The target is a CRISPR-associated protein from Desulfobacteraceae.

Target sequence: MKKLYLMFNHTLQPEQKAWADDHFGPCRVIEMPDHLKASWGQIPSDCETLFSRLAPFRDWLDQYGKANDLVLIQGDFGATYLMVAHAVEKGLVPVYATTERKALETRMPDGTVKMEHQFRFCRFRKYGE

Starting nanobody, numbered sequentially rather than by an antibody scheme: QVQLVETGGGLVQPGGSLKLSCAASGSGSRLGFVGWYRQAPGKQRELVATMSGRGYTNSEDSVKGRFTISRDNAKNTVYLQMNSLKPEDTAVYYCNALLESDPFPDYWGQGTQVTVSS

Predicted structure:
Amino acid sequence: MKKLYLMFNHTLQPEQKAWADDHFGPCRVIEMPDHLKASWGQIPSDCETLFSRLAPFRDWLDQYGKANDLVLIQGDFGATYLMVAHAVEKGLVPVYATTERKALETRMPDGTVKMEHQFRFCRFRKYGE
Amino acid sequence: QVQLVETGGGLVQPGGSLKLSCAASGSGSRLGFVGWYRQAPGKQRELVATMSGRGYTNSEDSVKGRFTISRDNAKNTVYLQMNSLKPEDTAVYYCNALLESDPFPDYWGQGTQVTVSS
């Protein structure tokens, strides 16, 4: 069974899971262990470089990842770039979630129209394609 | 069921040394990714050192050159050699591991107290 690794500090929603199963085939979802999950959410804003700090994440994918396993990578832009590059090098398939913006119009009691914007999951997209 | 048990903690004077051990037991308990964490009173648990299944190591900057993570696969045991200990190293030290065959979940030991004081 193909694995979907989550380098992603949000909960994978039921709609996202269903989409992945439908389009990638049945996937075993693999969350980051607690130590990695905490670190991914707390990339220091004041450090000059990130490469060496990401070694535990590279080691995790290297130890357990197999060719064509999927990796959902979303977070700090620099960390994301480095981990996407590593995933590709190791034959993994890095992806990200896309959203579409929906405008909702509401007629207010005073006769005006209020515009609200909602972002809804659309699909997973492969990095670099 | 996999269990991790830490030993080797204790009271030591500044400048002293300790070697922590973390033994894994249970059917199917061969370790892959391993690490040491610590938690001082009133602080969040923090990473100290890690070792991948392939032997690559990382450590926190404040312990580089002083602490060394190692492992003995035949004994299914992980070590933390702590040299040049400082009062700031006082904490409960926790072993963390992933199994060699499975990337999730991780396993935690119960912790061992290290106290550095004169």

All structures and binding outcomes here are computed predictions, not measurements.

## Candidate 1: p.Gly32Ala

Binder Gly32, in CDR1, only grazes target Gln63 and Tyr64. Alanine here is strongly favored by the calculation, and this candidate becomes the incumbent.

Ala32 merely brushes Tyr64, but other binder residues shift. Phe33 trades target His35 and Pro56 for Gln63 as a packing partner, Ser52 gains target Pro56, Pro103 gains target Lys3, and Tyr37 stops packing against target His35. The benefit is probably indirect, since replacing glycine can stiffen a loop.

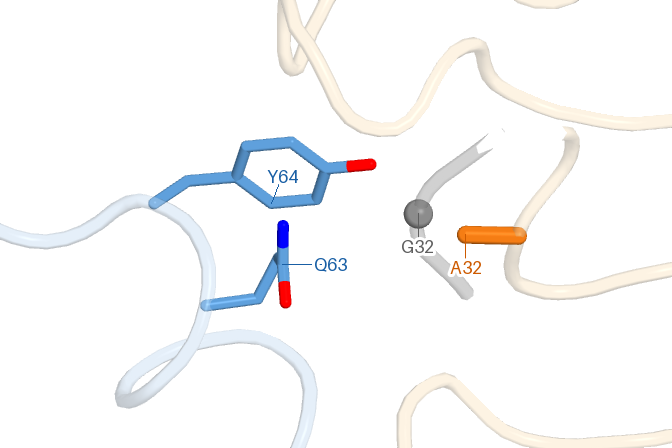
Mutation p.Gly32Ala, with the old residue gray, the new side chain orange, and target Gln63 and Tyr64 blue. Only one of the repeated predictions is pictured each time, with dashes for its possible hydrogen bonds; the text counts only contacts that most of the models share.

## Candidate 2: p.Gly53Gln

In CDR2, binder Gly53 makes marginal contact with target Asp59. The calculation strongly disfavors glutamine, so the incumbent stays.

No reliable pose emerges, leaving no new contacts to inspect. This turn may need glycine's flexibility, or lack room for a long side chain.

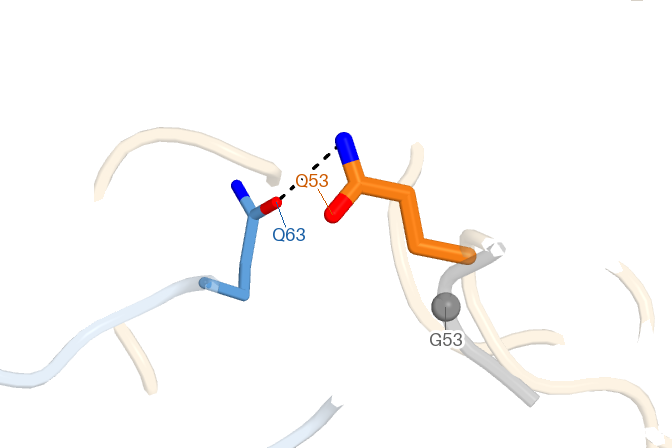
Mutation p.Gly53Gln, with target Gln63.

## Candidate 3: p.Ser52Asn

Binder Ser52, also in CDR2, rests against target Pro56 and hydrogen-bonds to Asp59. Asparagine is heavily disfavored relative to the incumbent.

The binding mode becomes uncertain. Asparagine can also donate a hydrogen bond, but its larger amide may not fit where the short hydroxyl does.

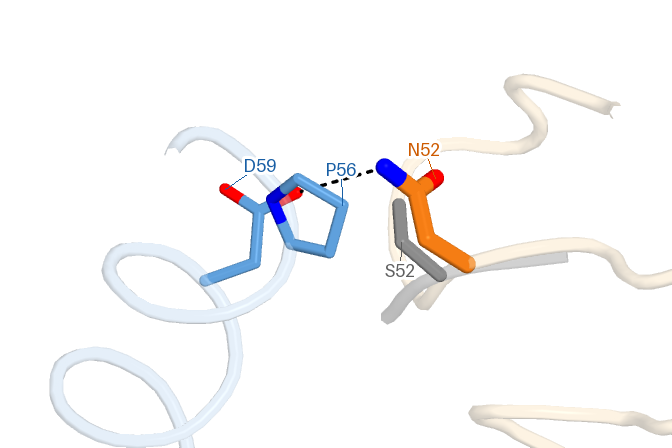
Target Pro56 and Asp59 beside p.Ser52Asn.

## Candidate 4: p.Arg54Trp

The binder's CDR2 Arg54 lies against target Asp59 and Asp62, forming salt bridges with them and a backbone hydrogen bond to Asp59. Tryptophan is disfavored by a wide margin, and arginine stays.

The complex cannot be modelled with confidence. A likely cause is that a neutral ring cannot complement this acidic patch.

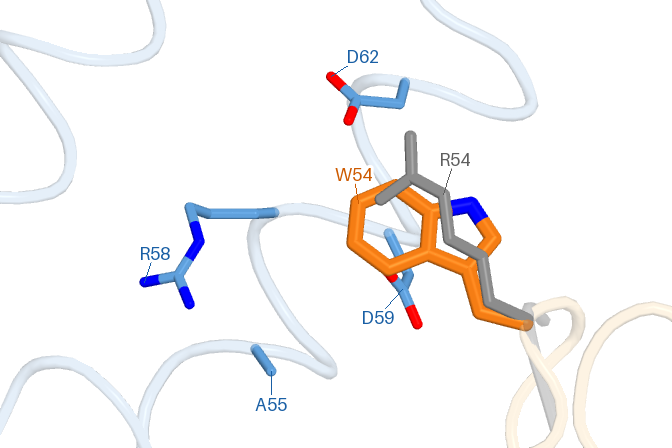
Mutation p.Arg54Trp overlaid on the incumbent's pose, with target Ala55, Arg58, Asp59 and Asp62.

## Candidate 5: p.Phe33Lys

Binder Phe33, in CDR1, nestles among target Leu36, Asp59, Trp60, Gln63 and Tyr64, with a backbone hydrogen bond to His35. The calculation strongly disfavors lysine in its place.

There is no dependable pose. Despite the nearby Asp59, this pocket is largely nonpolar, so burying a charge there is probably costly.

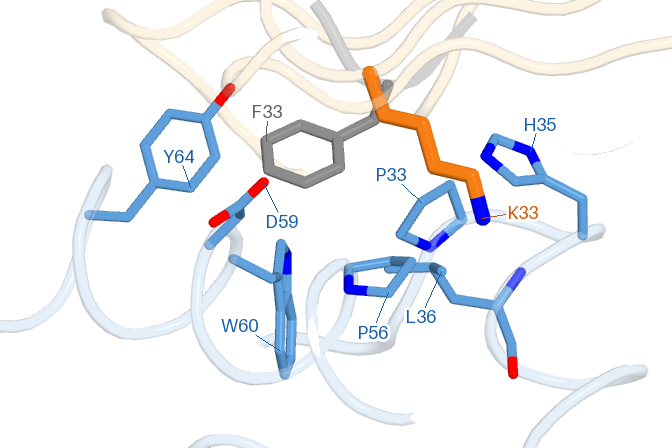
Mutation p.Phe33Lys on the incumbent's pose, with target residues including Leu36, Asp59, Trp60 and Tyr64.

## Candidate 6: p.Gly35Gln

Binder Gly35, at the end of CDR1, just reaches target His35. Glutamine is strongly disfavored, leaving the incumbent in place.

Gln35 packs against His35 and hydrogen-bonds to it, while binder Pro103 gains contacts with target Tyr5 and Trp60. However, binder Tyr37 loses its hydrogen bond to the His35 backbone, and binder Leu47 and Thr50 lose their packing against that histidine. The new side chain seems to displace His35 from a better seat.

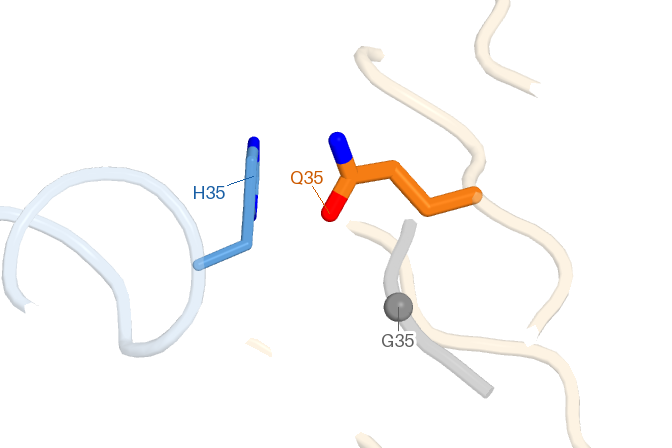
Mutation p.Gly35Gln beside target His35.

## Candidate 7: p.Leu98Gly

In CDR3, binder Leu98 sits against target Pro33 and Tyr64. Removing its side chain is heavily disfavored by the calculation.

The nanobody no longer has a well-defined placement. Glycine presumably leaves a gap in the hydrophobic packing and may also loosen the loop.

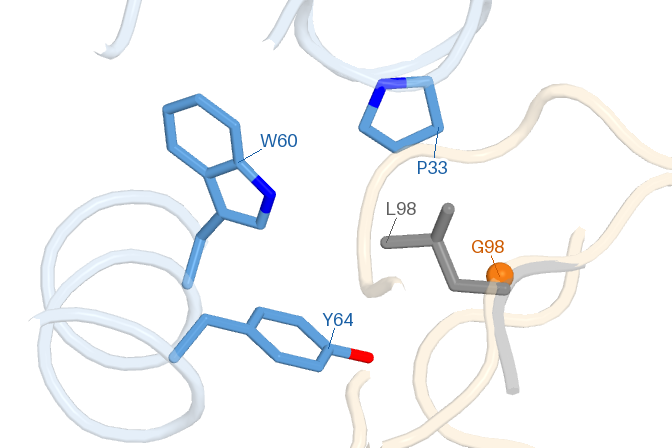
Mutation p.Leu98Gly superimposed on the incumbent's pose, with target Pro33, Trp60 and Tyr64.

## Candidate 8: p.Pro103Tyr

Binder Pro103, further along CDR3, contacts target Lys3, Ile30 and Tyr64. Against the incumbent, tyrosine is strongly disfavored.

The predicted arrangement is too uncertain to interpret. Proline may supply both a compact fit and a backbone constraint that tyrosine cannot reproduce.

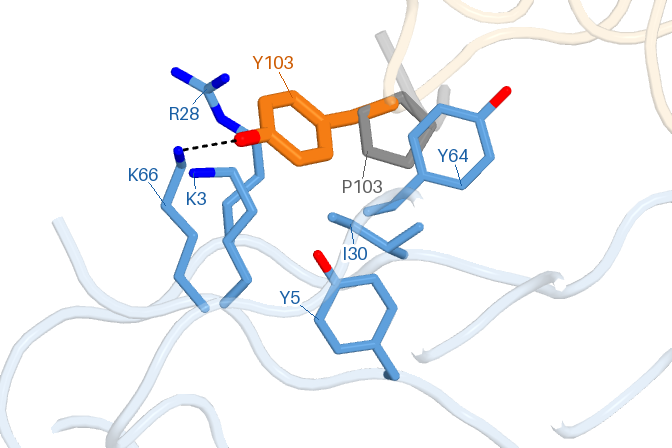
Mutation p.Pro103Tyr among target residues including Lys3, Tyr5, Ile30 and Tyr64.

## Candidate 9: p.Phe33Asp

This mutation puts a short acid in place of the binder ring that meets target Leu36, Trp60, Tyr64 and their neighbors. The calculation disfavors it by a large margin.

No trustworthy pose results. As with lysine, aromatic packing is probably lost, and aspartate may also repel target Asp59.

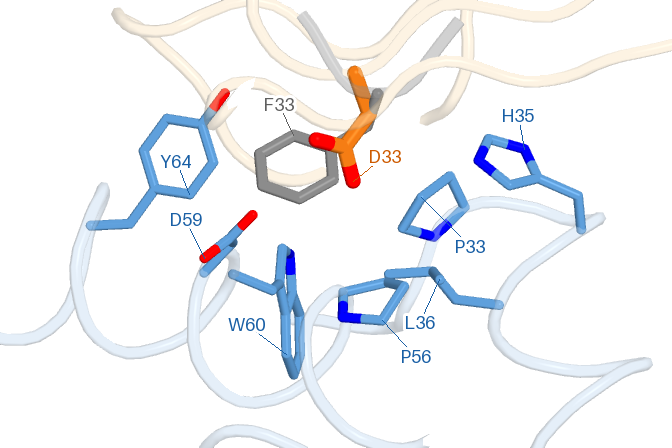
Mutation p.Phe33Asp overlaid on the incumbent's pose, with target residues including Leu36, Asp59 and Trp60.

## Candidate 10: p.Glu100Val

Binder Glu100, in CDR3, makes a backbone hydrogen bond to target Gln63. Valine is disfavored, so glutamate is kept.

Val100 preserves that bond, while binder Ala32 gains packing against target Gln63 and binder Phe104 loses target Ile30. These contacts do not clearly explain the result, though branched valine may suit the loop's shape less well.

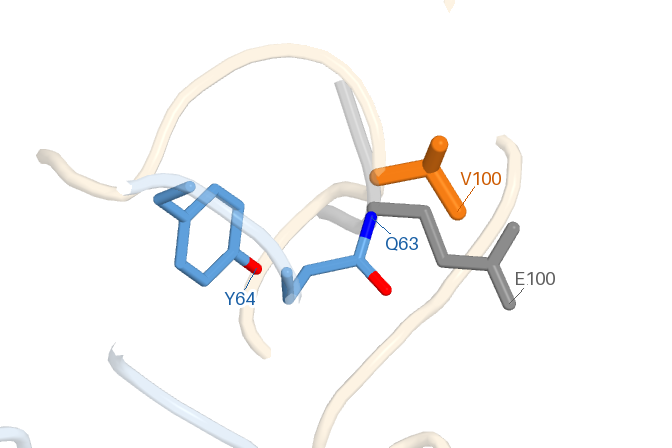
Target Gln63 and Tyr64 with p.Glu100Val.

## Candidate 11: p.Ala32Val

The incumbent's Ala32 lightly touches target Tyr64. Valine is neither clearly favored nor disfavored by the calculation, and alanine stays.

Val32 makes the same glancing contact, while packing disappears between binder Ser52 and target Pro56, and between binder Tyr56 and target Asp59. Extra bulk brings no evident gain, consistent with the idea that replacing glycine is what matters here.

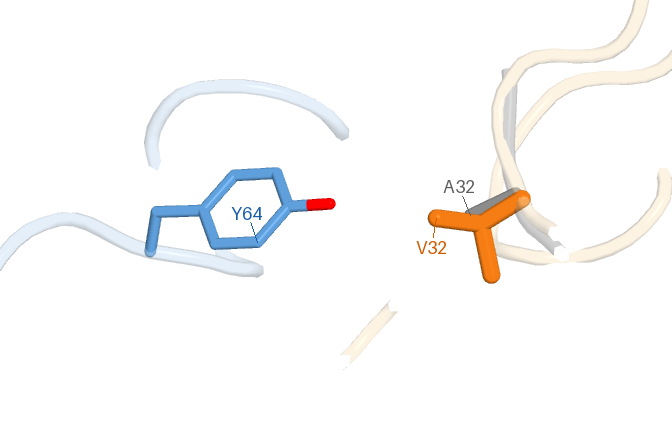
Mutation p.Ala32Val beside target Tyr64.

## Candidate 12: p.Gly35Leu

Here a hydrophobic side chain replaces binder Gly35, which scarcely meets target His35. The calculation disfavors the mutation, and it is dropped.

Leu35 packs against His35, and binder Ala32, Tyr56 and Phe104 gain packing elsewhere. But His35 again loses its hydrogen bond with binder Tyr37 and its contact with binder Leu47, and binder Phe33 loses target Gln63. Since both glutamine and leucine disrupt this site, crowding is a likelier problem than polarity.

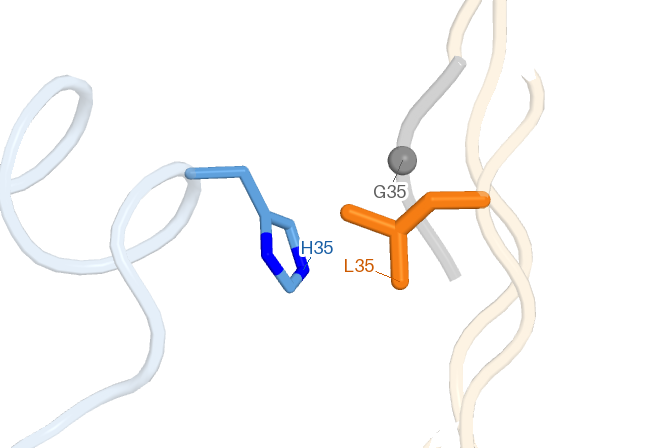
Mutation p.Gly35Leu, with target His35.

## Candidate 13: p.Arg54Tyr

Tyrosine replaces the binder arginine that pairs with target Asp59 and Asp62. This candidate is strongly disfavored.

Its pose is unresolved. Tyrosine can hydrogen-bond, but like tryptophan it is neutral, which suggests that this position needs arginine's charge or flexible reach.

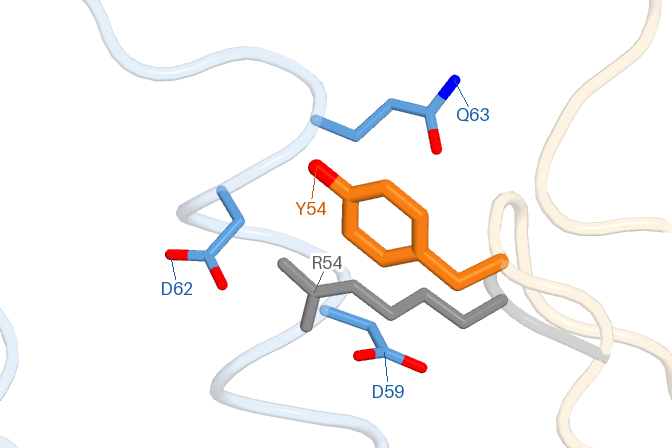
Mutation p.Arg54Tyr, with target Asp59, Asp62 and Gln63.

## Candidate 14: p.Phe33Trp

Binder Phe33, lodged among target Leu36, Asp59, Trp60, Gln63 and Tyr64, becomes a larger aromatic residue. The calculation heavily disfavors the swap.

No convincing complex is predicted. Tryptophan is probably too large, and together with lysine and aspartate it points to a pocket selective for both size and nonpolar character.

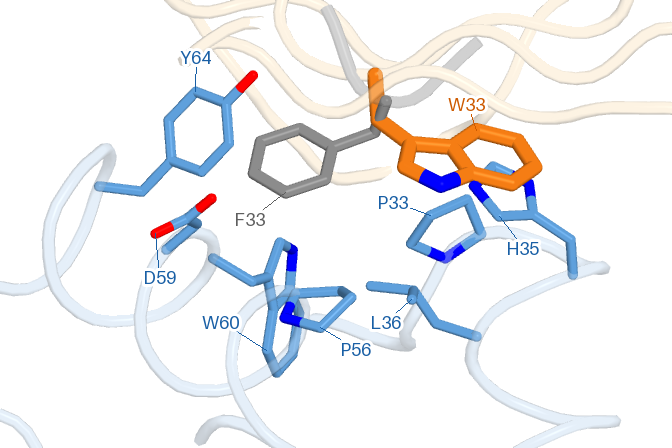
Mutation p.Phe33Trp on the incumbent's pose, with target residues including Leu36, Trp60 and Tyr64.

## Candidate 15: p.Phe104Ala

Binder Phe104, in CDR3, leans on target Ile30 and makes a backbone hydrogen bond to Arg28. Alanine is favored by the calculation, giving a new incumbent.

Ala104 keeps the backbone bond but gives up Ile30, and binder Tyr56 loses its packing against target Asp59. The contacts do not explain the gain, although the ring may have been awkward for the loop to accommodate.

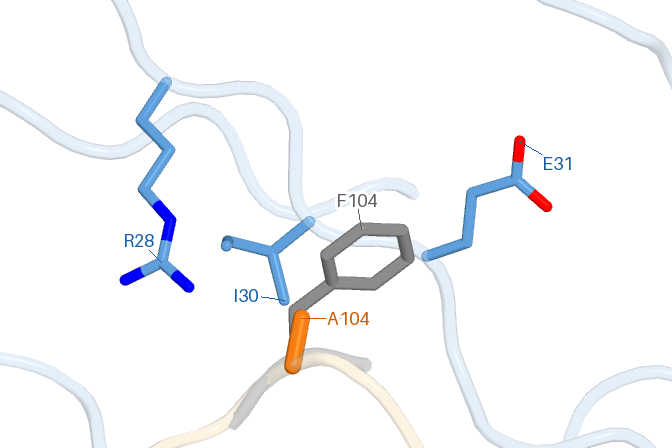
Mutation p.Phe104Ala, with target Arg28, Ile30 and Glu31.

## What the predictions favor

The best design overall combines p.Gly32Ala and p.Phe104Ala, and the calculation strongly favors it over the starting nanobody.

Final sequence: QVQLVETGGGLVQPGGSLKLSCAASGSGSRLAFVGWYRQAPGKQRELVATMSGRGYTNSEDSVKGRFTISRDNAKNTVYLQMNSLKPEDTAVYYCNALLESDPAPDYWGQGTQVTVSS

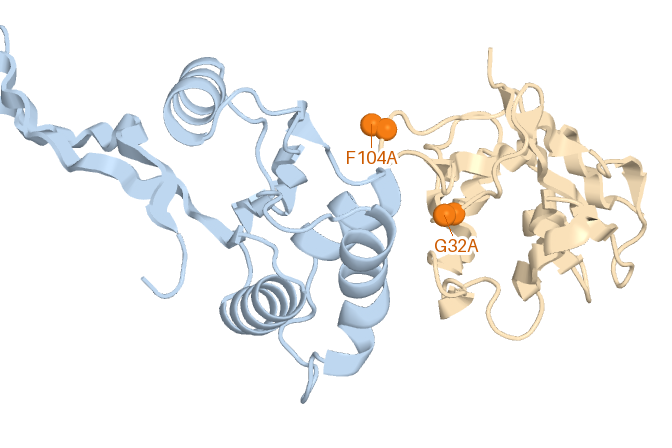
The final complex, with the target pale blue, the binder pale orange, and side chains that differ from the start as orange spheres.

This confidently modelled interface centers on the target helix running through Pro56 to Tyr64. The predictions favor phenylalanine at binder position 33, against target Leu36, Trp60 and Tyr64, with binder Leu98 and Pro103 adding nonpolar packing around Tyr64. On the helix's acidic side, they favor a short hydroxyl at binder position 52 for target Asp59, and arginine at 54 for Asp59 and Asp62.

Elsewhere, small residues are preferred. Binder Gly35 appears to leave room for target His35 to meet binder Tyr37, Leu47 and Thr50. Glycine is also favored over glutamine at binder position 53, whereas 32 does better with alanine or valine than with glycine. Alanine suffices at 104, where the backbone holds target Arg28 alongside a salt bridge from binder Asp102.

The predictions argue against charge or extra bulk at binder position 33, aromatics at 54 or 103, long side chains at 35, glycine at 98 and valine at 100. A new contact is worth judging by what it displaces as well as what it adds.